# Minibinder mutations against a pyridoxamine 5'-phosphate oxidase-related FMN-binding protein

Target sequence: MSTTAFRGAWTEAEVDAFLREVTIPVRLATRRPDGSPWLVTLWYRYRDGAFECATGANADVVRFLRGDPEVAFDVSTNRPPYRGVRGNGTASLSPDRGKATLRDLIERYLDGTDSPLAERLLDDDREEVRIRVEPAVIHSWDYTERMSAPRSDERGDGEGGSGAGDDGSGPGDGGDANDEAG

Starting binder: SDLDEAFDAMFEELEKLDKDDSKSFDKAYDKLMSIRDLARNNEDDPDLREDIIEHARKFLEKVIKEFEKS

Modelled complex:
Amino acid sequence: MSTTAFRGAWTEAEVDAFLREVTIPVRLATRRPDGSPWLVTLWYRYRDGAFECATGANADVVRFLRGDPEVAFDVSTNRPPYRGVRGNGTASLSPDRGKATLRDLIERYLDGTDSPLAERLLDDDREEVRIRVEPAVIHSWDYTERMSAPRSDERGDGEGGSGAGDDGSGPGDGGDANDEAG
Amino acid sequence: SDLDEAFDAMFEELEKLDKDDSKSFDKAYDKLMSIRDLARNNEDDPDLREDIIEHARKFLEKVIKEFEKS
Repeated sequence: MSTTAFRGAWTEAEVDAFLREVTIPVRLATRRPDGSPWLVTLWYRYRDGAFECATGANADVVRFLRGDPEVAFDVSTNRPPYRGVRGNGTASLSPDRGKATLRDLIERYLDGTDSPLAERLLDDDREEVRIRVEPAVIHSWDYTERMSAPRSDERGDGEGGSGAGDDGSGPGDGGDANDEAG
Repeated sequence: SDLDEAFDAMFEELEKLDKDDSKSFDKAYDKLMSIRDLARNNEDDPDLREDIIEHARKFLEKVIKEFEKS
């Protein structure tokens, strides 16, 4: 049985709560057959310690994951306060039987299954594949408390967080929002 | 692209809303973003892309009406 390592700001319970609370897709880094990286953004549900996504059986990401199941992922807020998770893990593929995963994602991201778009996505003319990502490491950050300036305290305890150099890590987000200009 | 122009206009309308209830605004913002991500993942299917854009417009209209009630 695999065990996820939780690093950074949040416990396992807090990560679970965040991932169930937000309606922000997961960014999934994969490898193409030639070894080059490829990024895709997918709706997810978080259940039993894993991300579960659904996509069409002919999607490129399905082919890439069949060739190399190693992935990295990110789910982070689009607006302040900035918080999120990132990490790496292993993907597995299975048929989305009865489109059960897709149906849950539609409920989560489209507010129900009875809209014309929902009916279009659930149409039997398209095979759906379930992608399950089991994390090896989840690293979290939460800048909410940093934005609540300390009134009198000193946090001299050095978290050993050491240059976790956030090398363009998630909350830098200016990039996420400003691409909308086209 | 026509997709980018449509969502840019929708986000411009969304940004005009009163942000006193920032939790509700952030939820609406995130959902509209996620619908746009679906559209971007399906650019090669023009009919589906149009269905997604139409859904996003209806979602935005619903959000605007909810904010006008408060």

All structures and outcomes here were computed from models of the interface, and none was measured.

## E15->Q, L48->H, I52->N

This variant was scored against the starting design, the first incumbent, and its predicted binding was far worse. In helix 3, binder L48 had rested against target R120 and L121, and I52 against target L117, while E15 in helix 1 only grazed target R79. The variant could not be placed reliably, plausibly because two polar side chains now faced a leucine patch.

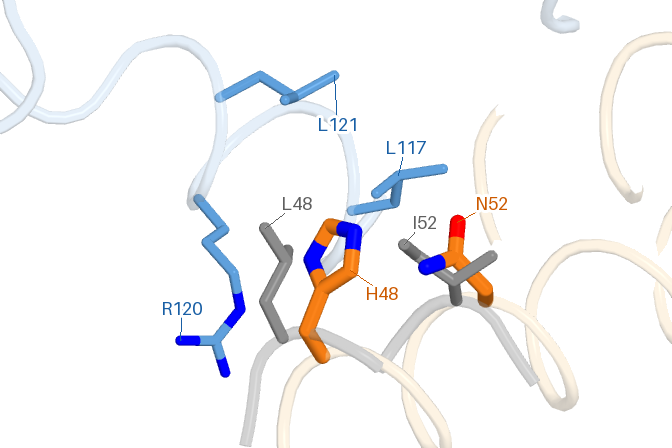
L48->H and I52->N near target L117, R120 and L121, with old side chains gray, new ones orange and target residues blue. Each close-up shows one of several predicted models, with close polar atoms joined by dashes; the text follows the consensus of the predictions, so the two can differ.

## D8->E, Y29->Q, L48->F

Predicted affinity was severely compromised. In helix 2, binder Y29 had spanned target N78 and R79, whereas glutamine reached only R79. F48 added target L117 to the leucine's contacts, and position 8 stayed off the interface. The larger ring may have fitted poorly, but no single mutation could be blamed.

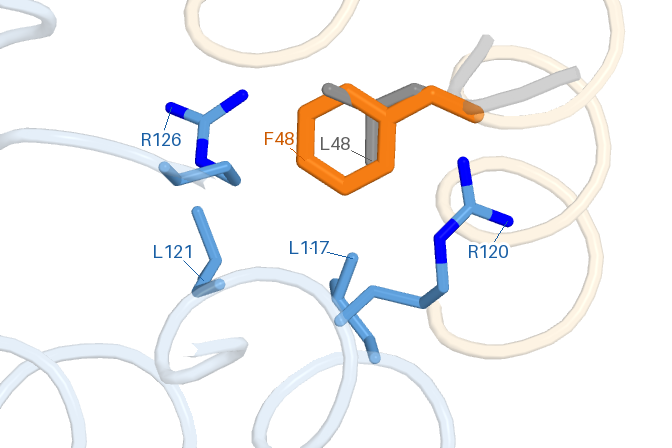
L48->F with target L117, R120, L121 and R126.

## L38->A, R40->W

With these helix 2 mutations in place, modelled binding fell. Binder A38 still touched target W43, but probably covered less of the indole than leucine had. Neither residue at position 40 made a steady contact, and a new salt bridge from binder D18 to target R79 did not compensate.

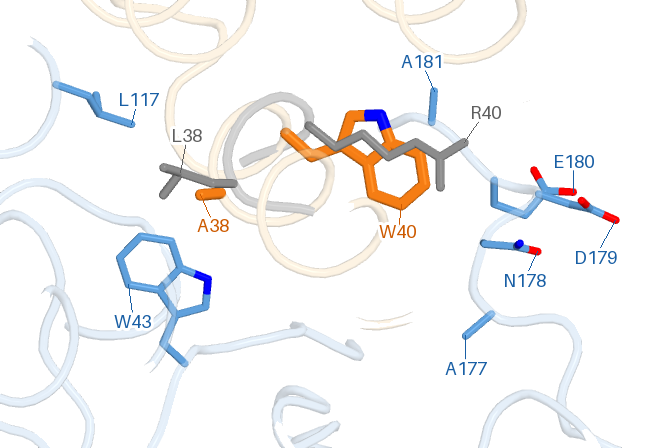
L38->A and R40->W with target W43, L117 and A177 to A181.

## F25->W, S34->M, R40->E

The incumbent was predicted to remain the better binder. Binder S34 had sat against target P25 and Y109 and made a backbone hydrogen bond with target W43. Methionine reached target T23 but lost that bond, while binder Y29 and D30 lost packing against target N78 and I24, suggesting crowding along helix 2. Binder W25 kept the contact with target R79, and E40 found no partner.

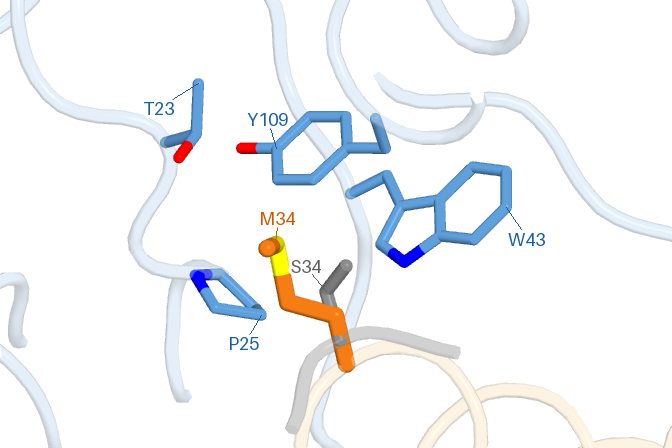
S34->M with target T23, P25, W43 and Y109.

## D8->E, F11->N, I52->V

I read this variant as a non-event for predicted binding. Binder positions 8 and 11, in helix 1, stayed clear of the target. The smaller V52 still met target L117, and binder L38 gained contacts with target L117 and L121, perhaps making up for the lost bulk.

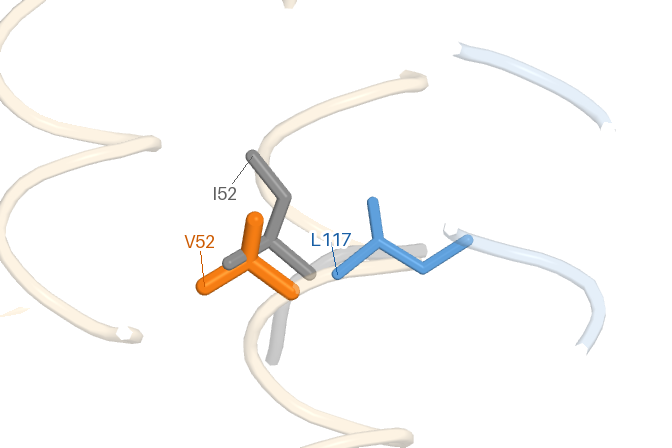
I52->V beside target L117.

## D51->W, I52->L

Against the incumbent, computed binding was judged far worse. Binder D51 in helix 3 had formed a salt bridge with target R120. Tryptophan gave up that charge pairing to lie against target P116, L117 and R120, while L52 scarcely reached L117. The binder adopted a different pose, so the added bulk may have disrupted the fit.

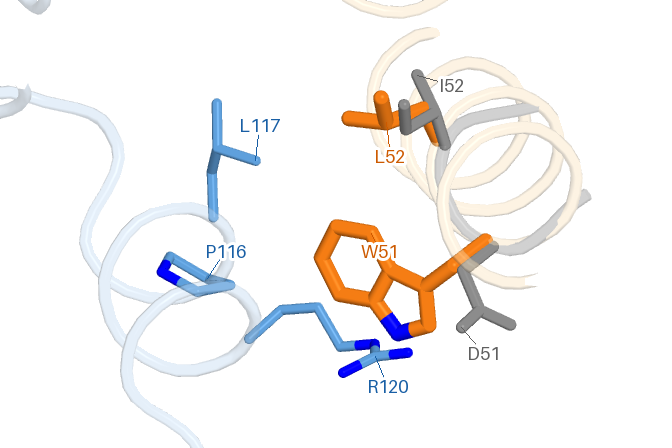
D51->W and I52->L with target P116, L117 and R120, the old binder laid onto the new pose.

## F25->E, Y29->Q, N41->D

Expected affinity was heavily compromised. Binder E25 only brushed target R79, where phenylalanine had packed, and Q29 lost target N78. Binder D41, lacking asparagine's donor group, lost the hydrogen bond to the backbone of target T41. The bond from binder D30 to target N78 also vanished, so helix 2 probably loosened at several points.

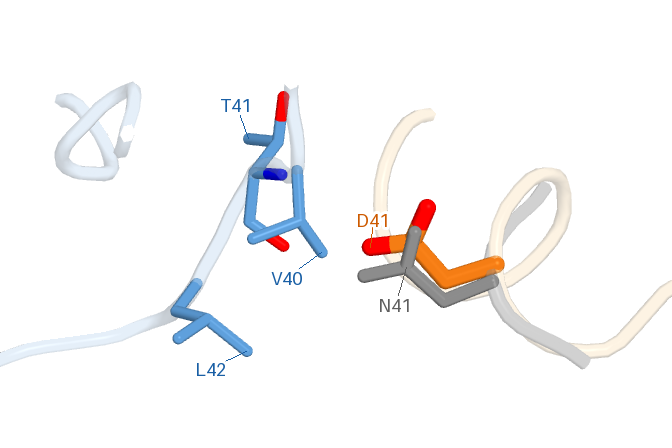
N41->D with target V40, T41 and L42.

## D8->H, F11->D

With this pair in place, predicted binding fell sharply, and no dependable pose emerged. Neither helix 1 residue had made a steady target contact, so the interface offered no explanation. Asparagine had been tolerated at position 11, but a charge there might have disturbed the binder's own fold.

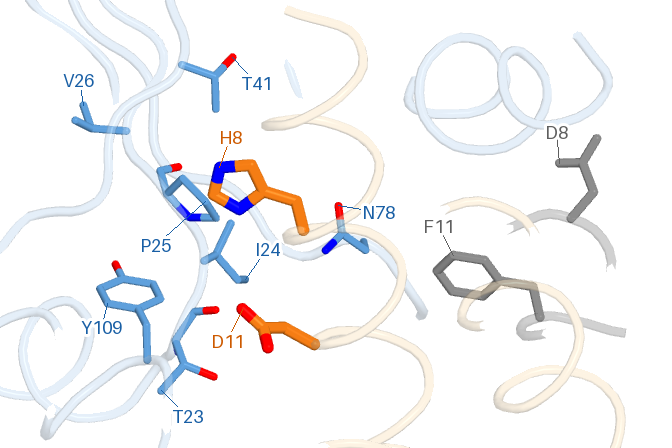
D8->H and F11->D laid onto the earlier design's pose, with target T23 to V26, T41, N78 and Y109.

## D18->E, H55->W

This variant was predicted to outperform the incumbent. In a binder loop, the longer E18 formed a salt bridge with target R79 that aspartate had not held. In helix 3, W55 kept histidine's contacts with target L110 and L117, presumably offering them more nonpolar surface. Binder D51 also gained packing against target L117 and R120. Both mutations were carried forward in the new incumbent.

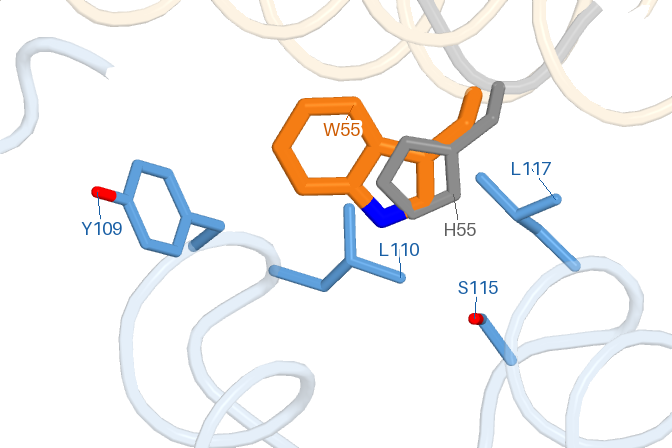
H55->W with target Y109, L110, S115 and L117.

## D30->E, I35->G, L48->E

I saw this as a large loss for predicted binding. Binder E30 hydrogen-bonded to target T23 instead of N78, and G35, a poor helix former, lost isoleucine's light contacts. Binder E48 left target L121 and paired with target R126, which lost its salt bridge to binder D45. The pose shifted, and the new polar contacts apparently did not repay those lost.

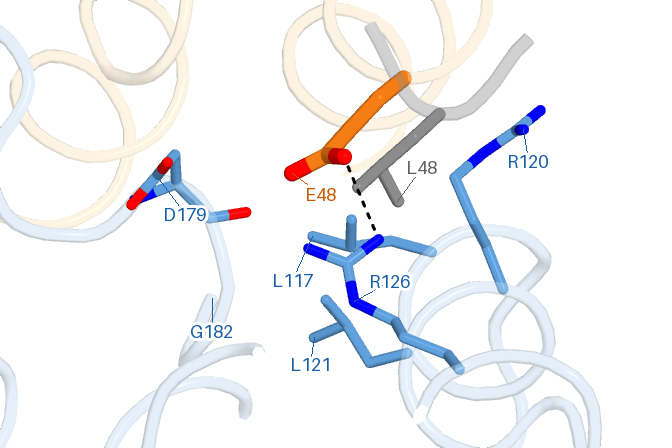
L48->E with target L117, R120, L121, R126, D179 and G182.

## D4->E, Y29->E, W55->F

Scored against the incumbent, this variant had worse modelled binding. Binder E29 traded tyrosine's packing for a salt bridge with target R79, while binder E18 lost its own, suggesting competition for one arginine. F55 kept both target leucines and added target S115, but binder D51 lost packing against target R120. Position 4 stayed off the interface.

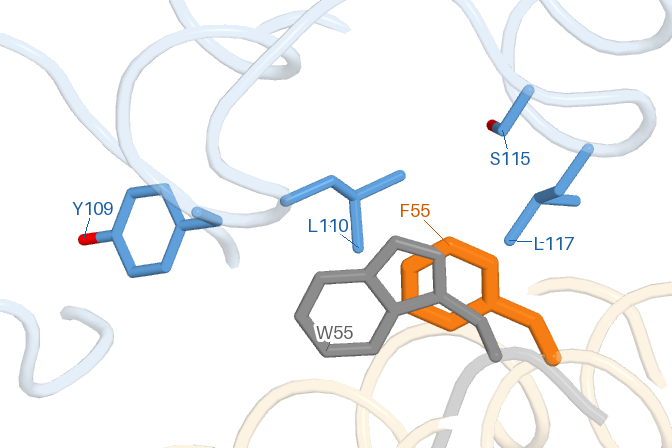
W55->F with target Y109, L110, S115 and L117.

## S34->A, L38->F, N41->S

Predicted affinity improved. In helix 2, binder F38 reached target L121 as well as W43, where leucine had met only W43. A34 stayed against target P25 and Y109 without the backbone bond to W43, and S41 gave up the bond to target T41. Better nonpolar packing plausibly outweighed both lost hydrogen bonds. All three mutations were carried forward in the new incumbent.

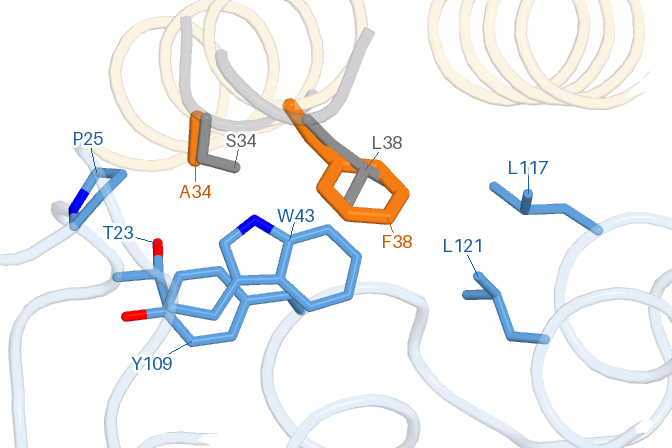
S34->A and L38->F with target T23, P25, W43, Y109, L117 and L121.

## D37->A, W55->F

With these mutations in place, computed binding dropped. Binder A37 in helix 2 still touched target T41, and F55 again added target S115. Binder D51 lost target L117, while binder D47 gained a backbone hydrogen bond with target R120. These small exchanges did not clearly explain the decline.

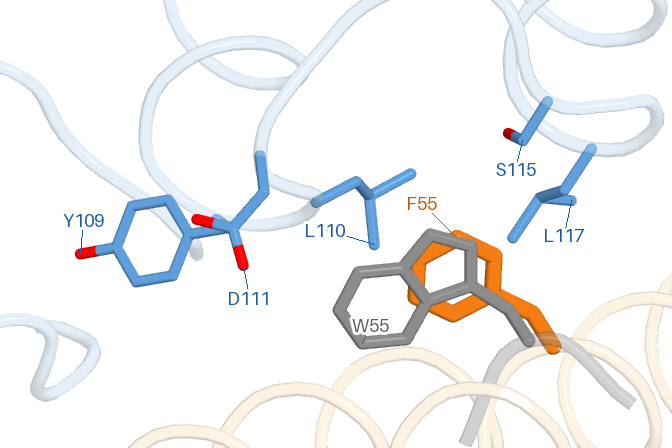
W55->F with target Y109, L110, D111, S115 and L117.

## D37->Y, R40->Q

The incumbent was predicted to be matched, and it stayed. Binder Y37 kept the contact with target T41 and added a hydrogen bond to target R27. Q40 lost arginine's faint touch on target N178, and binder M33 lost target N78, so gains and losses may have cancelled.

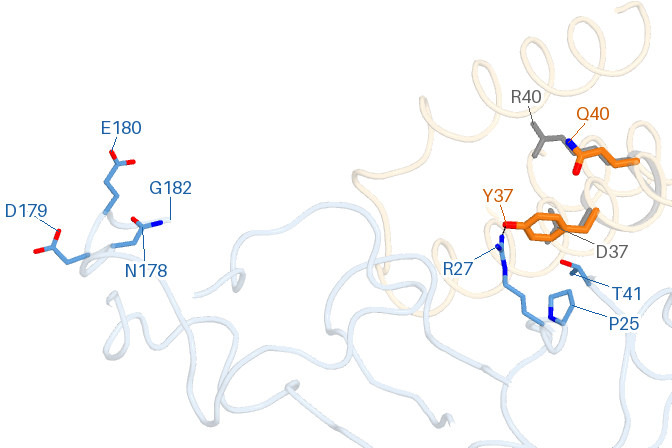
D37->Y and R40->Q with target P25, R27, T41, N178, D179, E180 and G182.

## D30->E, F38->L, W55->F

To my eye, this was a major loss for predicted binding. Binder E30 again switched from target N78 to T23, and again the pose shifted and binder Y29 lost N78. L38 gave up target L121, while F55 kept its leucine contacts. The recurrence suggested that the longer acid at position 30 displaced helix 2, though it was never tested alone.

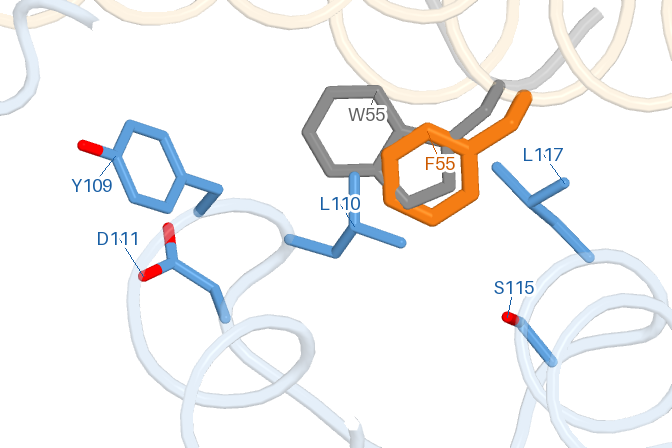
W55->F beside target Y109, L110, D111, S115 and L117.

## S41->N, W55->F

Compared with the incumbent, modelled binding was judged equivalent, and neither mutation was kept. Binder N41 restored the hydrogen bond to the backbone of target T41, and A34 gained a backbone bond with target W43. F55 retained target L110 and L117, although binder D51 lost L117. The smaller ring was evidently tolerable in this combination.

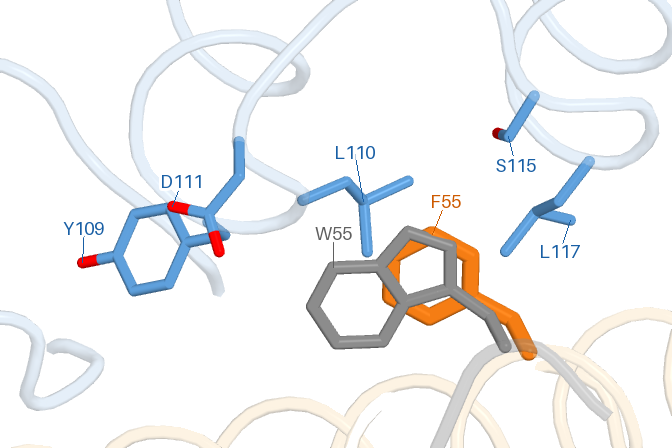
W55->F near target Y109, L110, D111, S115 and L117.

## I52->A, W55->F

Expected affinity was essentially unaltered, and the incumbent stayed. Binder A52 nearly lost target L117, while F55 held it. The pose shifted and binder F38 reached L117, possibly covering the surface that isoleucine had vacated.

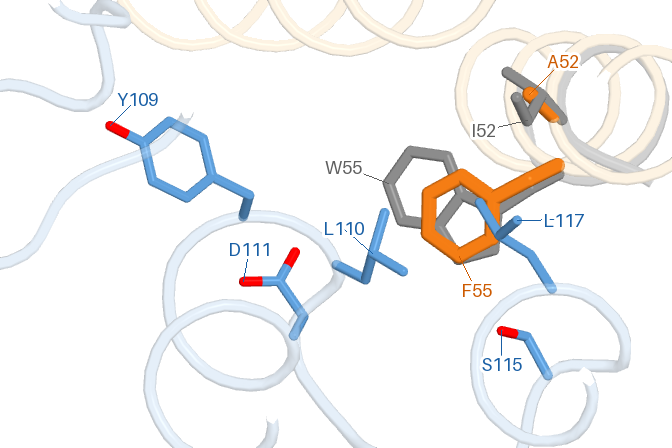
W55->F and I52->A with target Y109, L110, D111, S115 and L117.

## E15->A, Y29->V, D47->A

With these mutations in place, predicted binding stayed level, and none was kept. Binder V29 retained target R79 but lost N78, and the pose shifted. Position 15 made no steady contact, and position 47 only skimmed target R120 before and after. Tyrosine's contact with N78 therefore seemed dispensable here.

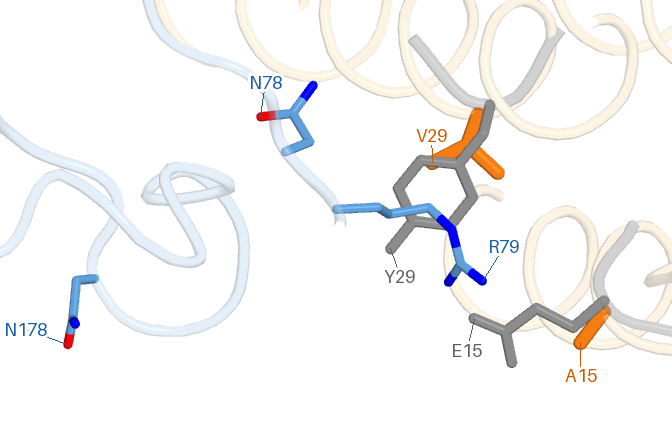
Y29->V and E15->A with target N78, R79 and N178.

## Final design and target preferences

The best design combined D18->E, S34->A, L38->F, N41->S and H55->W. It had a confidently modelled interface and was predicted to bind better than the start.

Final binder: SDLDEAFDAMFEELEKLEKDDSKSFDKAYDKLMAIRDFARSNEDDPDLREDIIEWARKFLEKVIKEFEKS

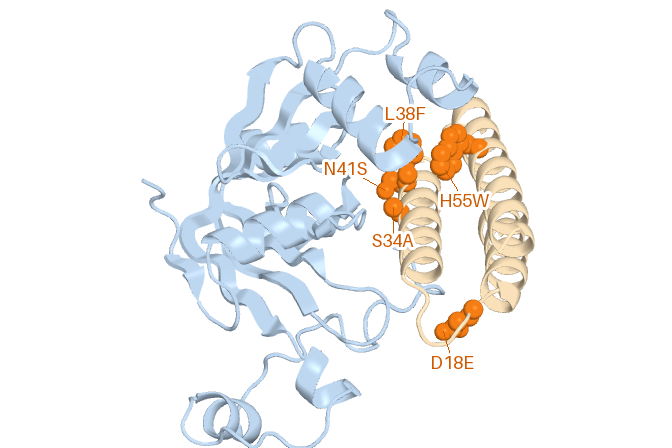
The whole final complex, with the target pale blue, the binder pale orange and side chains differing from the start as orange spheres.

Although every mutation was tested in combination, the predictions favored nonpolar coverage of target W43, L110, L117 and L121. That came from phenylalanine at binder position 38, leucine at 48, isoleucine at 52 and tryptophan at 55. Valine or alanine at 52, and phenylalanine at 55, were tolerated in some combinations. A small residue at binder position 34 suited target P25 and Y109.

Around this patch, the models favored charge pairs: binder E18 and D26 with target R79, binder K31 with target D111, binder D45 with target R126, and binder D51 with target R120. Binder F25 and Y29 also lay against target R79, and D30 hydrogen-bonded to target N78. Binder positions 37 and 41 allowed some variation.

The predictions argued against replacing binder L48, lengthening D30, putting bulk at 34 or 51, or placing polar residues at 29 or 52. Extra contacts alone did not ensure better modelled binding, and changes away from the interface were not always harmless.